The target is a DUF2190 family protein from Castellaniella, or possibly one domain of it.

Target sequence: MAIDYPQIAEGAHAAILDAGGPVTLIQPGASEYIPGQGMVTQPDIEHPCTGVVFDFGLHQSGAAFTAGSLIEAGDKQLYLSPEGVPAAIGPGFRVQAFGESFTVVSVKATAPAGVPVLYECQLRR

The site spanned a helix near the target's N-terminus, a largely hydrophobic face of the neighbouring strands, and the surrounding loops. The binder was a helical miniprotein of 90 residues.

Starting design: DEEEEEEKLRKLRKAYYDGGGPIIDVIKKQVEKLEEVEEKAEELEDADDDEKEKIKEEIDEILQMMEDGWKKARKMFKKAKKKAKKKLAQ

Backbone model:
């Protein structure tokens, strides 16, 4: 029996699109040292994506979002369709959503058999 | 016009934030069901013929519940969006 995880991901995308809308992920440009030139930083990369942003519940402050990241007052959670999301998504990305800007603090990926279905991102101003 | 559009976005965002709790619960249940499906798919690899058929039935039931859950989430999102538009009209 082969499970169609990509089809499940399409269902998640449709639900998130209905609830939310366009979200822009901003991937920081890579920096590298080049002999003779010094440090060179590439431009940031914008990724148009689809997501929805919610508050955390009041009882969640101080709880772990991931093993290395505690939820702070004012944090938001982003539910992100995998469409358009780069594999490199993680802390340090920025998010522009619904007229606000955030920094990604941590990310939880739901990716059965390596197929991304959903990302949950902890956002902070 | 830009100032008016930004204000509409701000108000719409607040209405979505207020409406999030039950919708989040549905999405979290979908994640749990995916984890269960993945576990059963691993069990399927080592099962004998009788066990495989039983596990396949269990997976199919979970996949059906997930499809229903996404439909429920979409209805809740549409309802929350309609409610938010009413608040913006007030």
């Amino acid at each position: 029996m082969a499970i169609d995880y990509p089809q499940i991901a399409e269902g998640a995308h449709a639900a998130i699109l209905d609830a939310g809308g366009p979200v822009t992920l901003i991937q920081p440009g890579a920096s590298e040292y080049i002999p003779g030139q010094g440090m060179v930083t590439q431009p940031d990369i914008e990724h148009p994506c689809t997501g929805v942003v919610f508050d955390f519940g009041l009882h969640q402050s101080g709880a772990a979002f991931t093993a290395g990241s505690l939820i702070e007052a004012g944090d938001k959670q982003l539910y992100l369709s995998p469409e358009g999301v780069p594999a490199a998504i993680g802390p340090g990305f920025r998010v522009q959503a619904f007229g606000e800007s955030f920094t990604v603090v941590s990310v939880k990926a739901t990716a059965p058999a390596g197929v991304p279905v959903l990302y949950e991102c902890q956002l902070r101003r | 016009d830009e100032e008016e559009e930004e204000e509409k976005l701000r108000k719409l965002r607040k209405a979505y934030y207020d409406g999030g709790g039950p919708i989040i619960d549905v999405i979290k249940k979908q994640v749990e069901k995916l984890e269960e499906v993945e576990e059963k798919a691993e069990e399927l690899e080592d099962a004998d013929d009788d066990e495989k058929e039983k596990i396949k039935e269990e997976i199919d039931e979970i996949l059906q519940m997930m499809e229903d859950g996404w439909k429920k989430a979409r209805k809740m999102f549409k309802k929350a969006k309609k409610k938010a538009k009413k608040k913006l009209a007030q």

At the start, the binder's first helix reached target Val53, Phe54 and Phe98. Its second ran from target Phe54 across Tyr79 to the Pro112 loop, and its third followed the target's N-terminal stretch as far as Ala19. Each candidate was made from the baseline, meaning the best design so far, and compared with it. All structures and effects on binding were computed, not measured.

## Candidate 1

I'd call E38N+F77Y a predicted loser for binding the target. Binder Glu38 had rested against target Pro112 and hydrogen-bonded to the Ala113 backbone, while binder Phe77 covered target Ala15, Asp18 and Ala19. Asparagine has a shorter reach than glutamate, and tyrosine adds a hydroxyl that is costly to bury. Either could have mattered, but the variant could not be placed reliably on the target, and it was dropped.

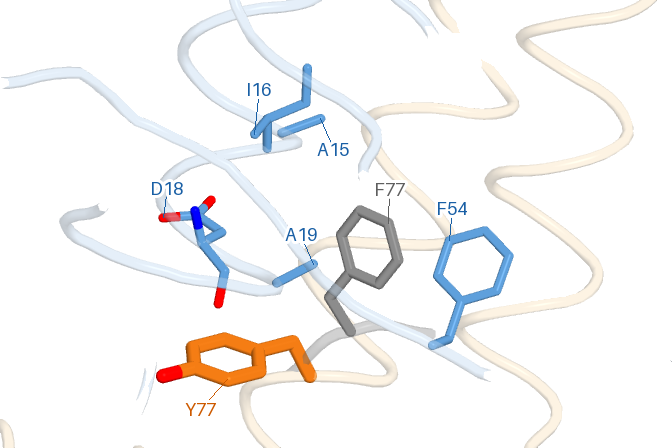
F77Y near target Ala15, Asp18 and Ala19, with the old side chain in gray, the new one in orange and target residues in blue. Each close-up shows one of several predicted models, with close polar atoms joined by dashes; only those that persist from model to model count as bonds in the text.

## Candidate 2

By the model's reckoning, the E38A+R74Y variant was a weaker binder than the baseline. Binder Arg74 had lain over target Ala14 and Ala15 and formed a salt bridge with target Asp18. Tyrosine cannot supply that charge, and alanine at binder position 38 lacks glutamate's hydrogen-bonding group. With no trustworthy pose, both explanations remained inferences. The starting design stayed.

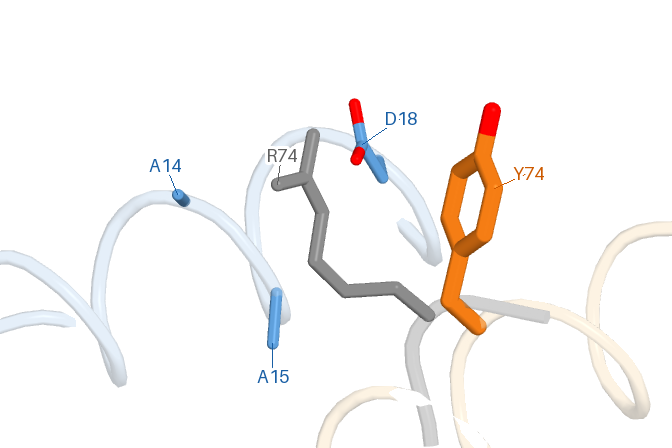
R74Y beside target Ala14, Ala15 and Asp18.

## Candidate 3

What I27F+K78R did, basically, was boost predicted binding. Binder Ile27 had contacted target Tyr79, and the larger Phe27 also reached Ala15 and Ile16, bridging the target's strands and helix. Binder Lys78 had only grazed target Asp18, whereas Arg78 settled against it in a salt bridge. Better hydrophobic filling and charge pairing may both have helped, and both edits entered the baseline.

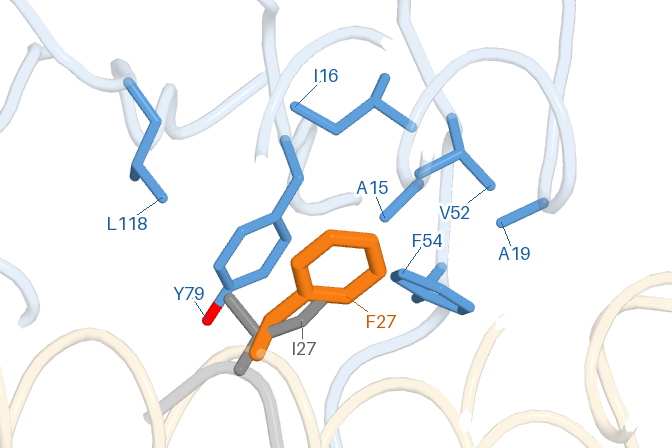
I27F among target Ala15, Ile16, Phe54 and Tyr79.

## Candidate 4

Of the two, the baseline and the F27Y+R74Y variant, the better predicted binder was the baseline, by far. The edits added a hydroxyl to the binder ring lying against target Ala15, Ile16 and Tyr79, and removed a positive charge paired with target Asp18. Both were plausible costs, though the modelled complex was too uncertain to show either. Neither edit was kept.

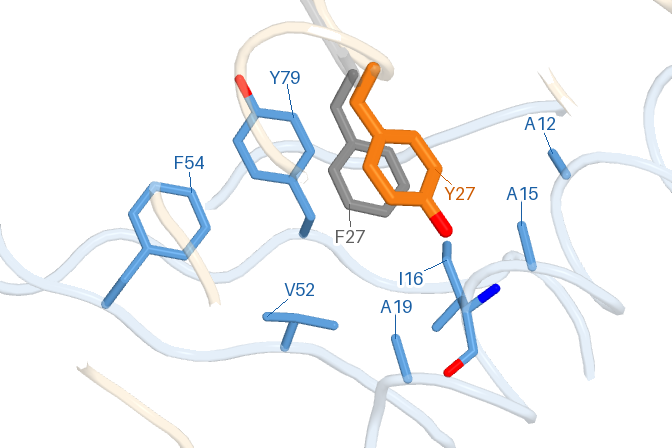
F27Y with target Ala15, Ile16, Val52 and Tyr79.

## Candidate 5

I'd call Y17M+V37A neutral for predicted binding. At binder position 17, methionine kept tyrosine's contact with target Phe54 and traded Val53 for Lys76. Binder Val37 had only brushed target Ile3 and Tyr5, so trimming it probably sacrificed little here. Binder Lys81 also lost a hydrogen bond to the target backbone. The baseline stood.

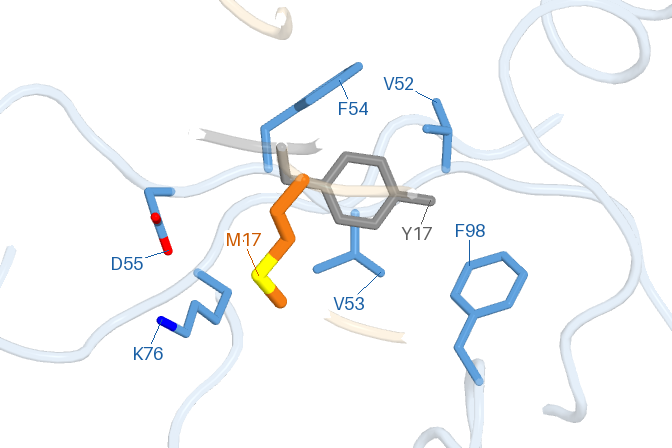
Y17M near target Val53, Phe54 and Lys76.

## Candidate 6

By the model's reckoning, the E38L+R74Y variant was a far weaker binder than the baseline, and it was discarded. Binder Glu38 had leaned on target Pro112, and binder Arg74 had paired with target Asp18; no dependable pose showed what replaced them. R74Y had now appeared in three losing candidates, which cast suspicion on it, although a second edit always came along.

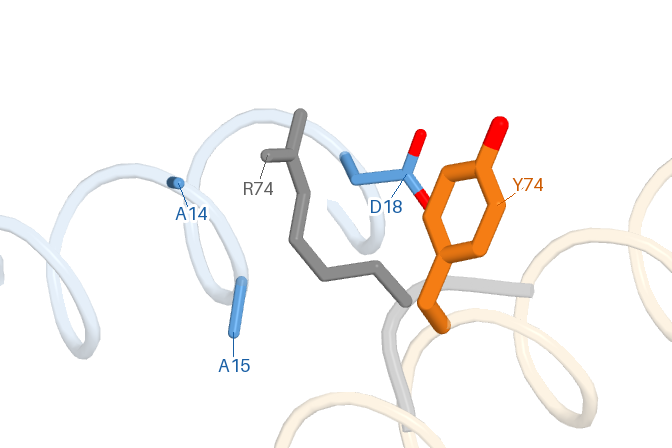
R74Y and target residues Ala14, Ala15 and Asp18.

## Candidate 7

What I59M+W70F did, basically, was leave predicted binding about as it was. Binder Phe70 covered target Gly11, Ala12 and Ala15 as tryptophan had, suggesting that these small residues offered a platform for either ring. At binder position 59, methionine kept target Ile3 and exchanged Met1 for Tyr5. The edits were not carried forward.

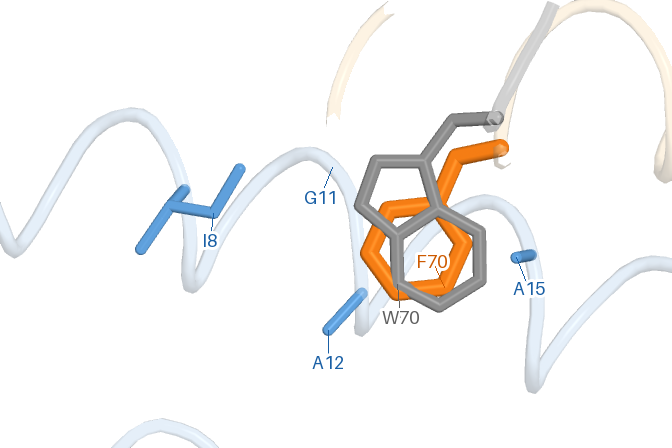
W70F over target Ile8, Gly11, Ala12 and Ala15.

## Candidate 8

Between the baseline and the M66Y+F77I variant, the better predicted binder was the variant. Binder Met66 had scarcely reached target Ile8, but Tyr66 lay against it and hydrogen-bonded to its backbone. Binder Ile77 kept contact with target Asp18 and Ala19 while giving up Ala15. Farther away, binder Tyr17 gained a backbone hydrogen bond with target Asp55. Tyrosine's combination of ring and hydroxyl offered one explanation, but the edits were not tested apart, and both joined the baseline.

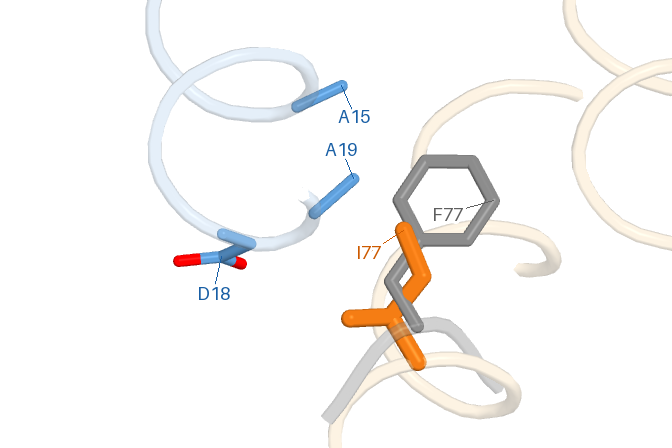
F77I beside target Ala15, Asp18 and Ala19.

## Candidate 9

I'd call Y17R+F27G a loser for modelled binding. Binder Phe27 had filled a hollow lined by target Ala15, Ile16, Ala19, Val52, Phe54 and Tyr79, and glycine left only a faint touch on Tyr79. Binder Tyr17 had rested on target Val52 and Phe54; Arg17 formed a salt bridge with target Glu100 but approached the positive Lys76 and Arg125. An emptied hollow and charge repulsion may have outweighed the new pairing. The baseline was retained.

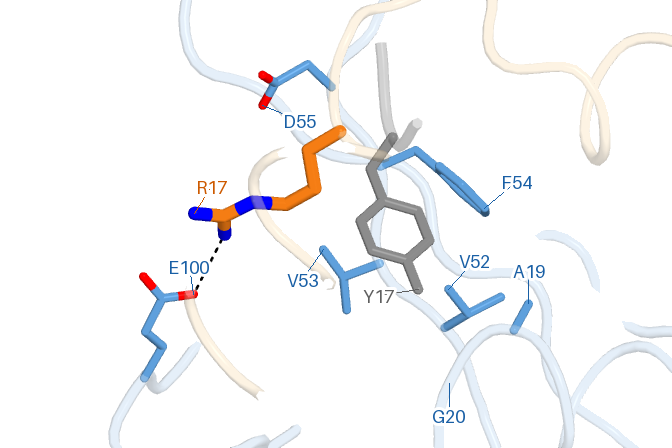
Y17R near target Val53, Phe54, Asp55 and Glu100.

## Candidate 10

By the model's reckoning, the A41E+K81R variant was a stronger binder than the baseline, and it took its place. Binder Ala41 had hardly met the target, whereas Glu41 hydrogen-bonded to target Tyr5 and nestled against it, Pro112 and Ala113. At binder position 81, arginine moved lysine's hydrogen bond from the backbone of target Asp18 to that of Ala19. Binder Leu9 and Arg13 also gained contacts with target Phe98. The longer side chains apparently engaged more of the site's rim.

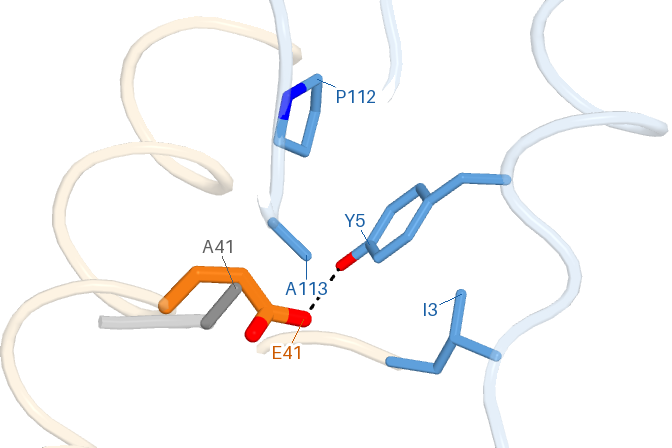
A41E among target Ile3, Tyr5, Pro112 and Ala113.

## Candidate 11

What I24M+E38H did, basically, was sharply reduce predicted binding. Binder Ile24 had touched target Phe54, Gln77 and Tyr79, but methionine kept only Phe54, suggesting that the branched shape fitted better. Binder Glu38 had lain along target Thr110 to Pro112 and hydrogen-bonded to the Ala111 backbone; histidine met Pro112 and Ala113 without that bond. Both edits were set aside.

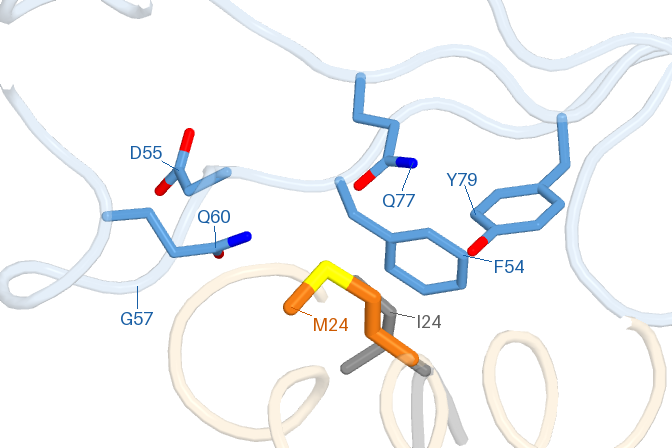
I24M near target Phe54, Gln77 and Tyr79.

## Candidate 12

Of the baseline and the G21Q+V37A variant, the baseline was predicted to bind far better, and it stayed. Binder Val37 now sat against target Tyr5 and Pro112, so alanine had more packing to lose than in candidate 5. Binder position 21 made no lasting target contact before or after. Its loop may have needed glycine's backbone freedom, but the contacts could not establish that.

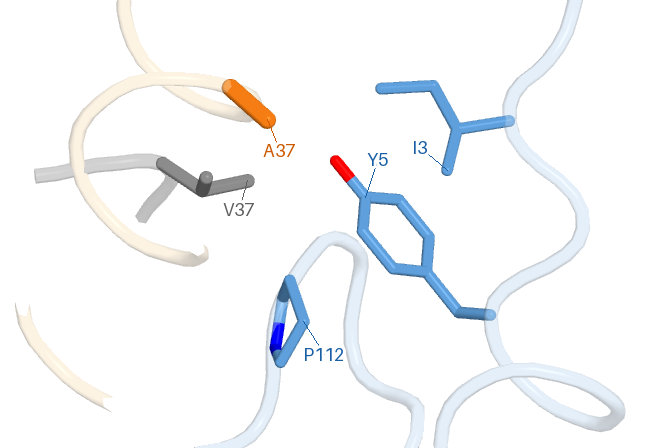
V37A beside target Ile3, Tyr5 and Pro112.

## Candidate 13

I'd call E41D+R74Q a heavy loser for predicted binding. The shorter binder Asp41 still hydrogen-bonded to target Tyr5 and picked up Ile3, but lost Pro112 and Ala113. Binder Gln74 merely skimmed target Ala14, Ala15 and Asp18, without arginine's salt bridge. Lost reach and lost charge were both likely costs, and the candidate was dropped.

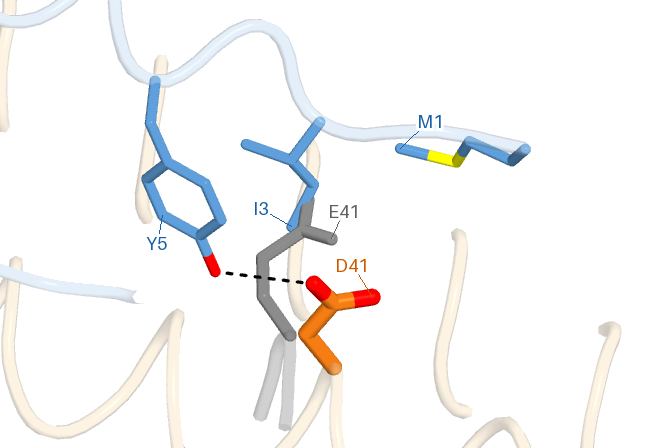
E41D near target Met1, Ile3 and Tyr5, with the old binder laid onto the new pose.

## Candidate 14

By the model's reckoning, the I23M+L34I variant bound more weakly than the baseline. Binder position 23 contacted target Phe54 with either side chain. At binder position 34, isoleucine kept target Thr110 and Val117 but exchanged Leu118 for Ile8 and Pro112. Binder Ile24 and Phe27 lost contacts too, so modest shape changes may have altered how the second helix was seated. Neither edit was kept.

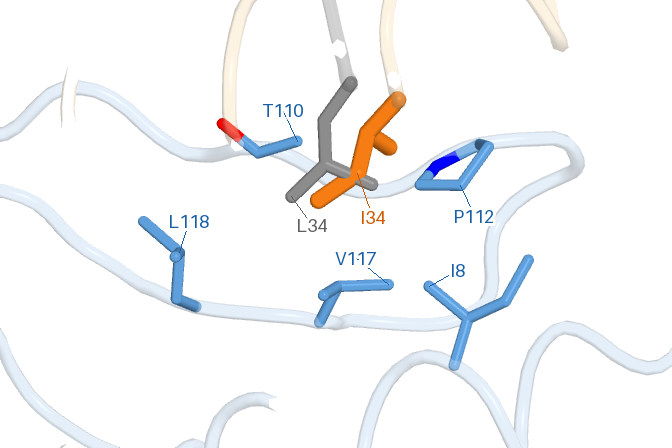
L34I among target Ile8, Thr110, Pro112, Val117 and Leu118.

## Candidate 15

What I24K+E67K did, basically, was reduce computed binding, leaving the baseline in place. Binder Lys24 kept target Phe54 and hydrogen-bonded to the Asp55 backbone, but like methionine it gave up Gln77 and Tyr79. Binder Glu67 had rested on target Ile8, which Lys67 hardly reached. The new hydrogen bond seemingly did not repay the lost packing.

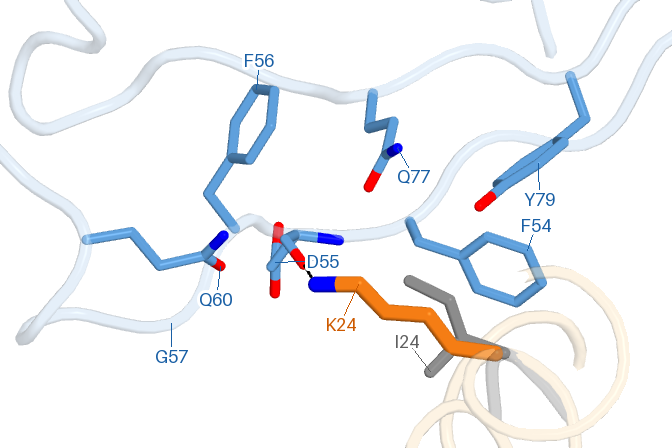
I24K near target Phe54, Asp55, Gln77 and Tyr79.

## Candidate 16

Between the baseline and the D18F+V37A variant, the better predicted binder was the baseline, by a wide margin. The binder's own Asp18 had only grazed target Phe54, while Phe18 lay on Val52 and Phe54 and made backbone hydrogen bonds with Val53 and Asp55. However, binder Tyr17 lost its bond to target Asp55, and binder Ala37 again surrendered packing on target Tyr5 and Pro112. The new loop contacts may partly have displaced existing ones. The pair was discarded.

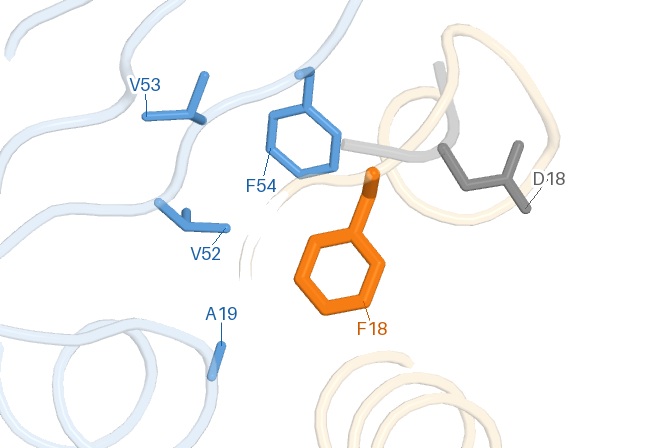
D18F beside target Ala19, Val52, Val53 and Phe54.

## Candidate 17

I'd call I24M+Y66I a predicted loser for binding the target. Binder Met24 again held target Phe54 without Gln77 or Tyr79, and the smaller binder Ile66 retained little of tyrosine's contact with target Ile8. Both replacements were hydrophobic, so the shortfall probably lay in shape and reach. The baseline was unchanged.

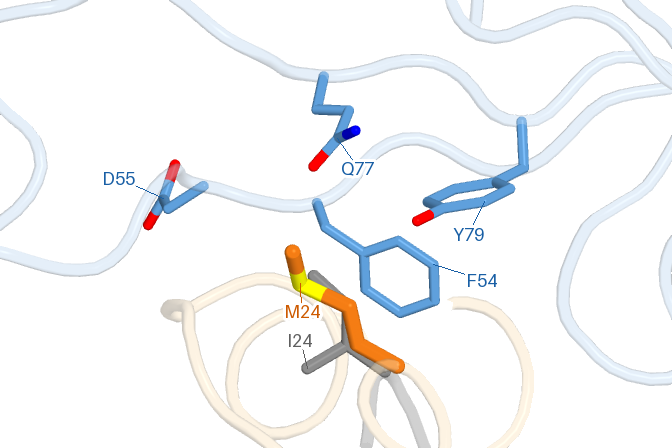
I24M with target Phe54, Asp55, Gln77 and Tyr79.

## What the predictions favored

The best design overall was candidate 10, which carried I27F+A41E+M66Y+F77I+K78R+K81R. It was predicted to bind far better than the starting design, and its interface was modelled with confidence.

Final design: DEEEEEEKLRKLRKAYYDGGGPIIDVFKKQVEKLEEVEEKEEELEDADDDEKEKIKEEIDEILQMYEDGWKKARKMIRKARKKAKKKLAQ

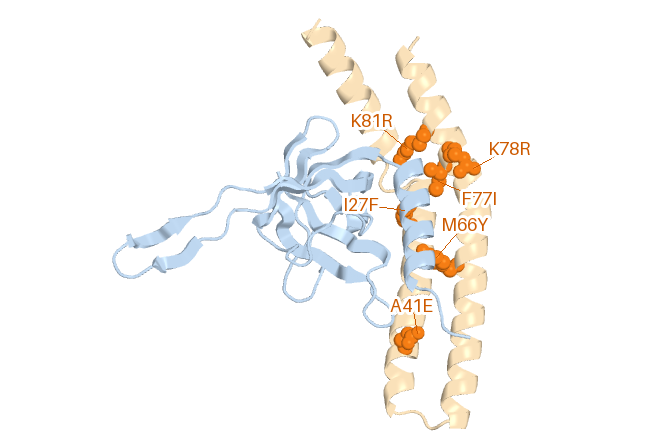
The whole final complex, with the target in pale blue, the binder in pale orange and side chains that differ from the start as orange spheres.

At the centre, the predictions favored closely fitted hydrophobic side chains: binder Phe27 between the target's helix and strands, Ile24 against target Phe54, Gln77 and Tyr79, and Leu34 on target Thr110, Val117 and Leu118. Along the target helix they favored binder Tyr66 together with Ile77, while position 70 appeared to accept either tryptophan or phenylalanine. Binder Tyr17 lay beside a target strand, where methionine also seemed tolerable in an earlier baseline.

At the rim, they favored long polar side chains. Binder Arg74 and Arg78 paired with target Asp18, and binder Arg81 bonded to the backbone of target Ala19. Binder Glu38 and Glu41 supplied hydrogen bonds around target Pro112 and Tyr5, with binder Val37 packed alongside.

Because edits came in pairs, blame for any single one remained an inference. Even so, the predictions argued against removing or hydroxylating the binder's ring at 27, putting methionine or lysine at 24, replacing glutamate at 38, shortening it at 41, neutralizing Arg74, or trimming Val37 once it had settled against the target.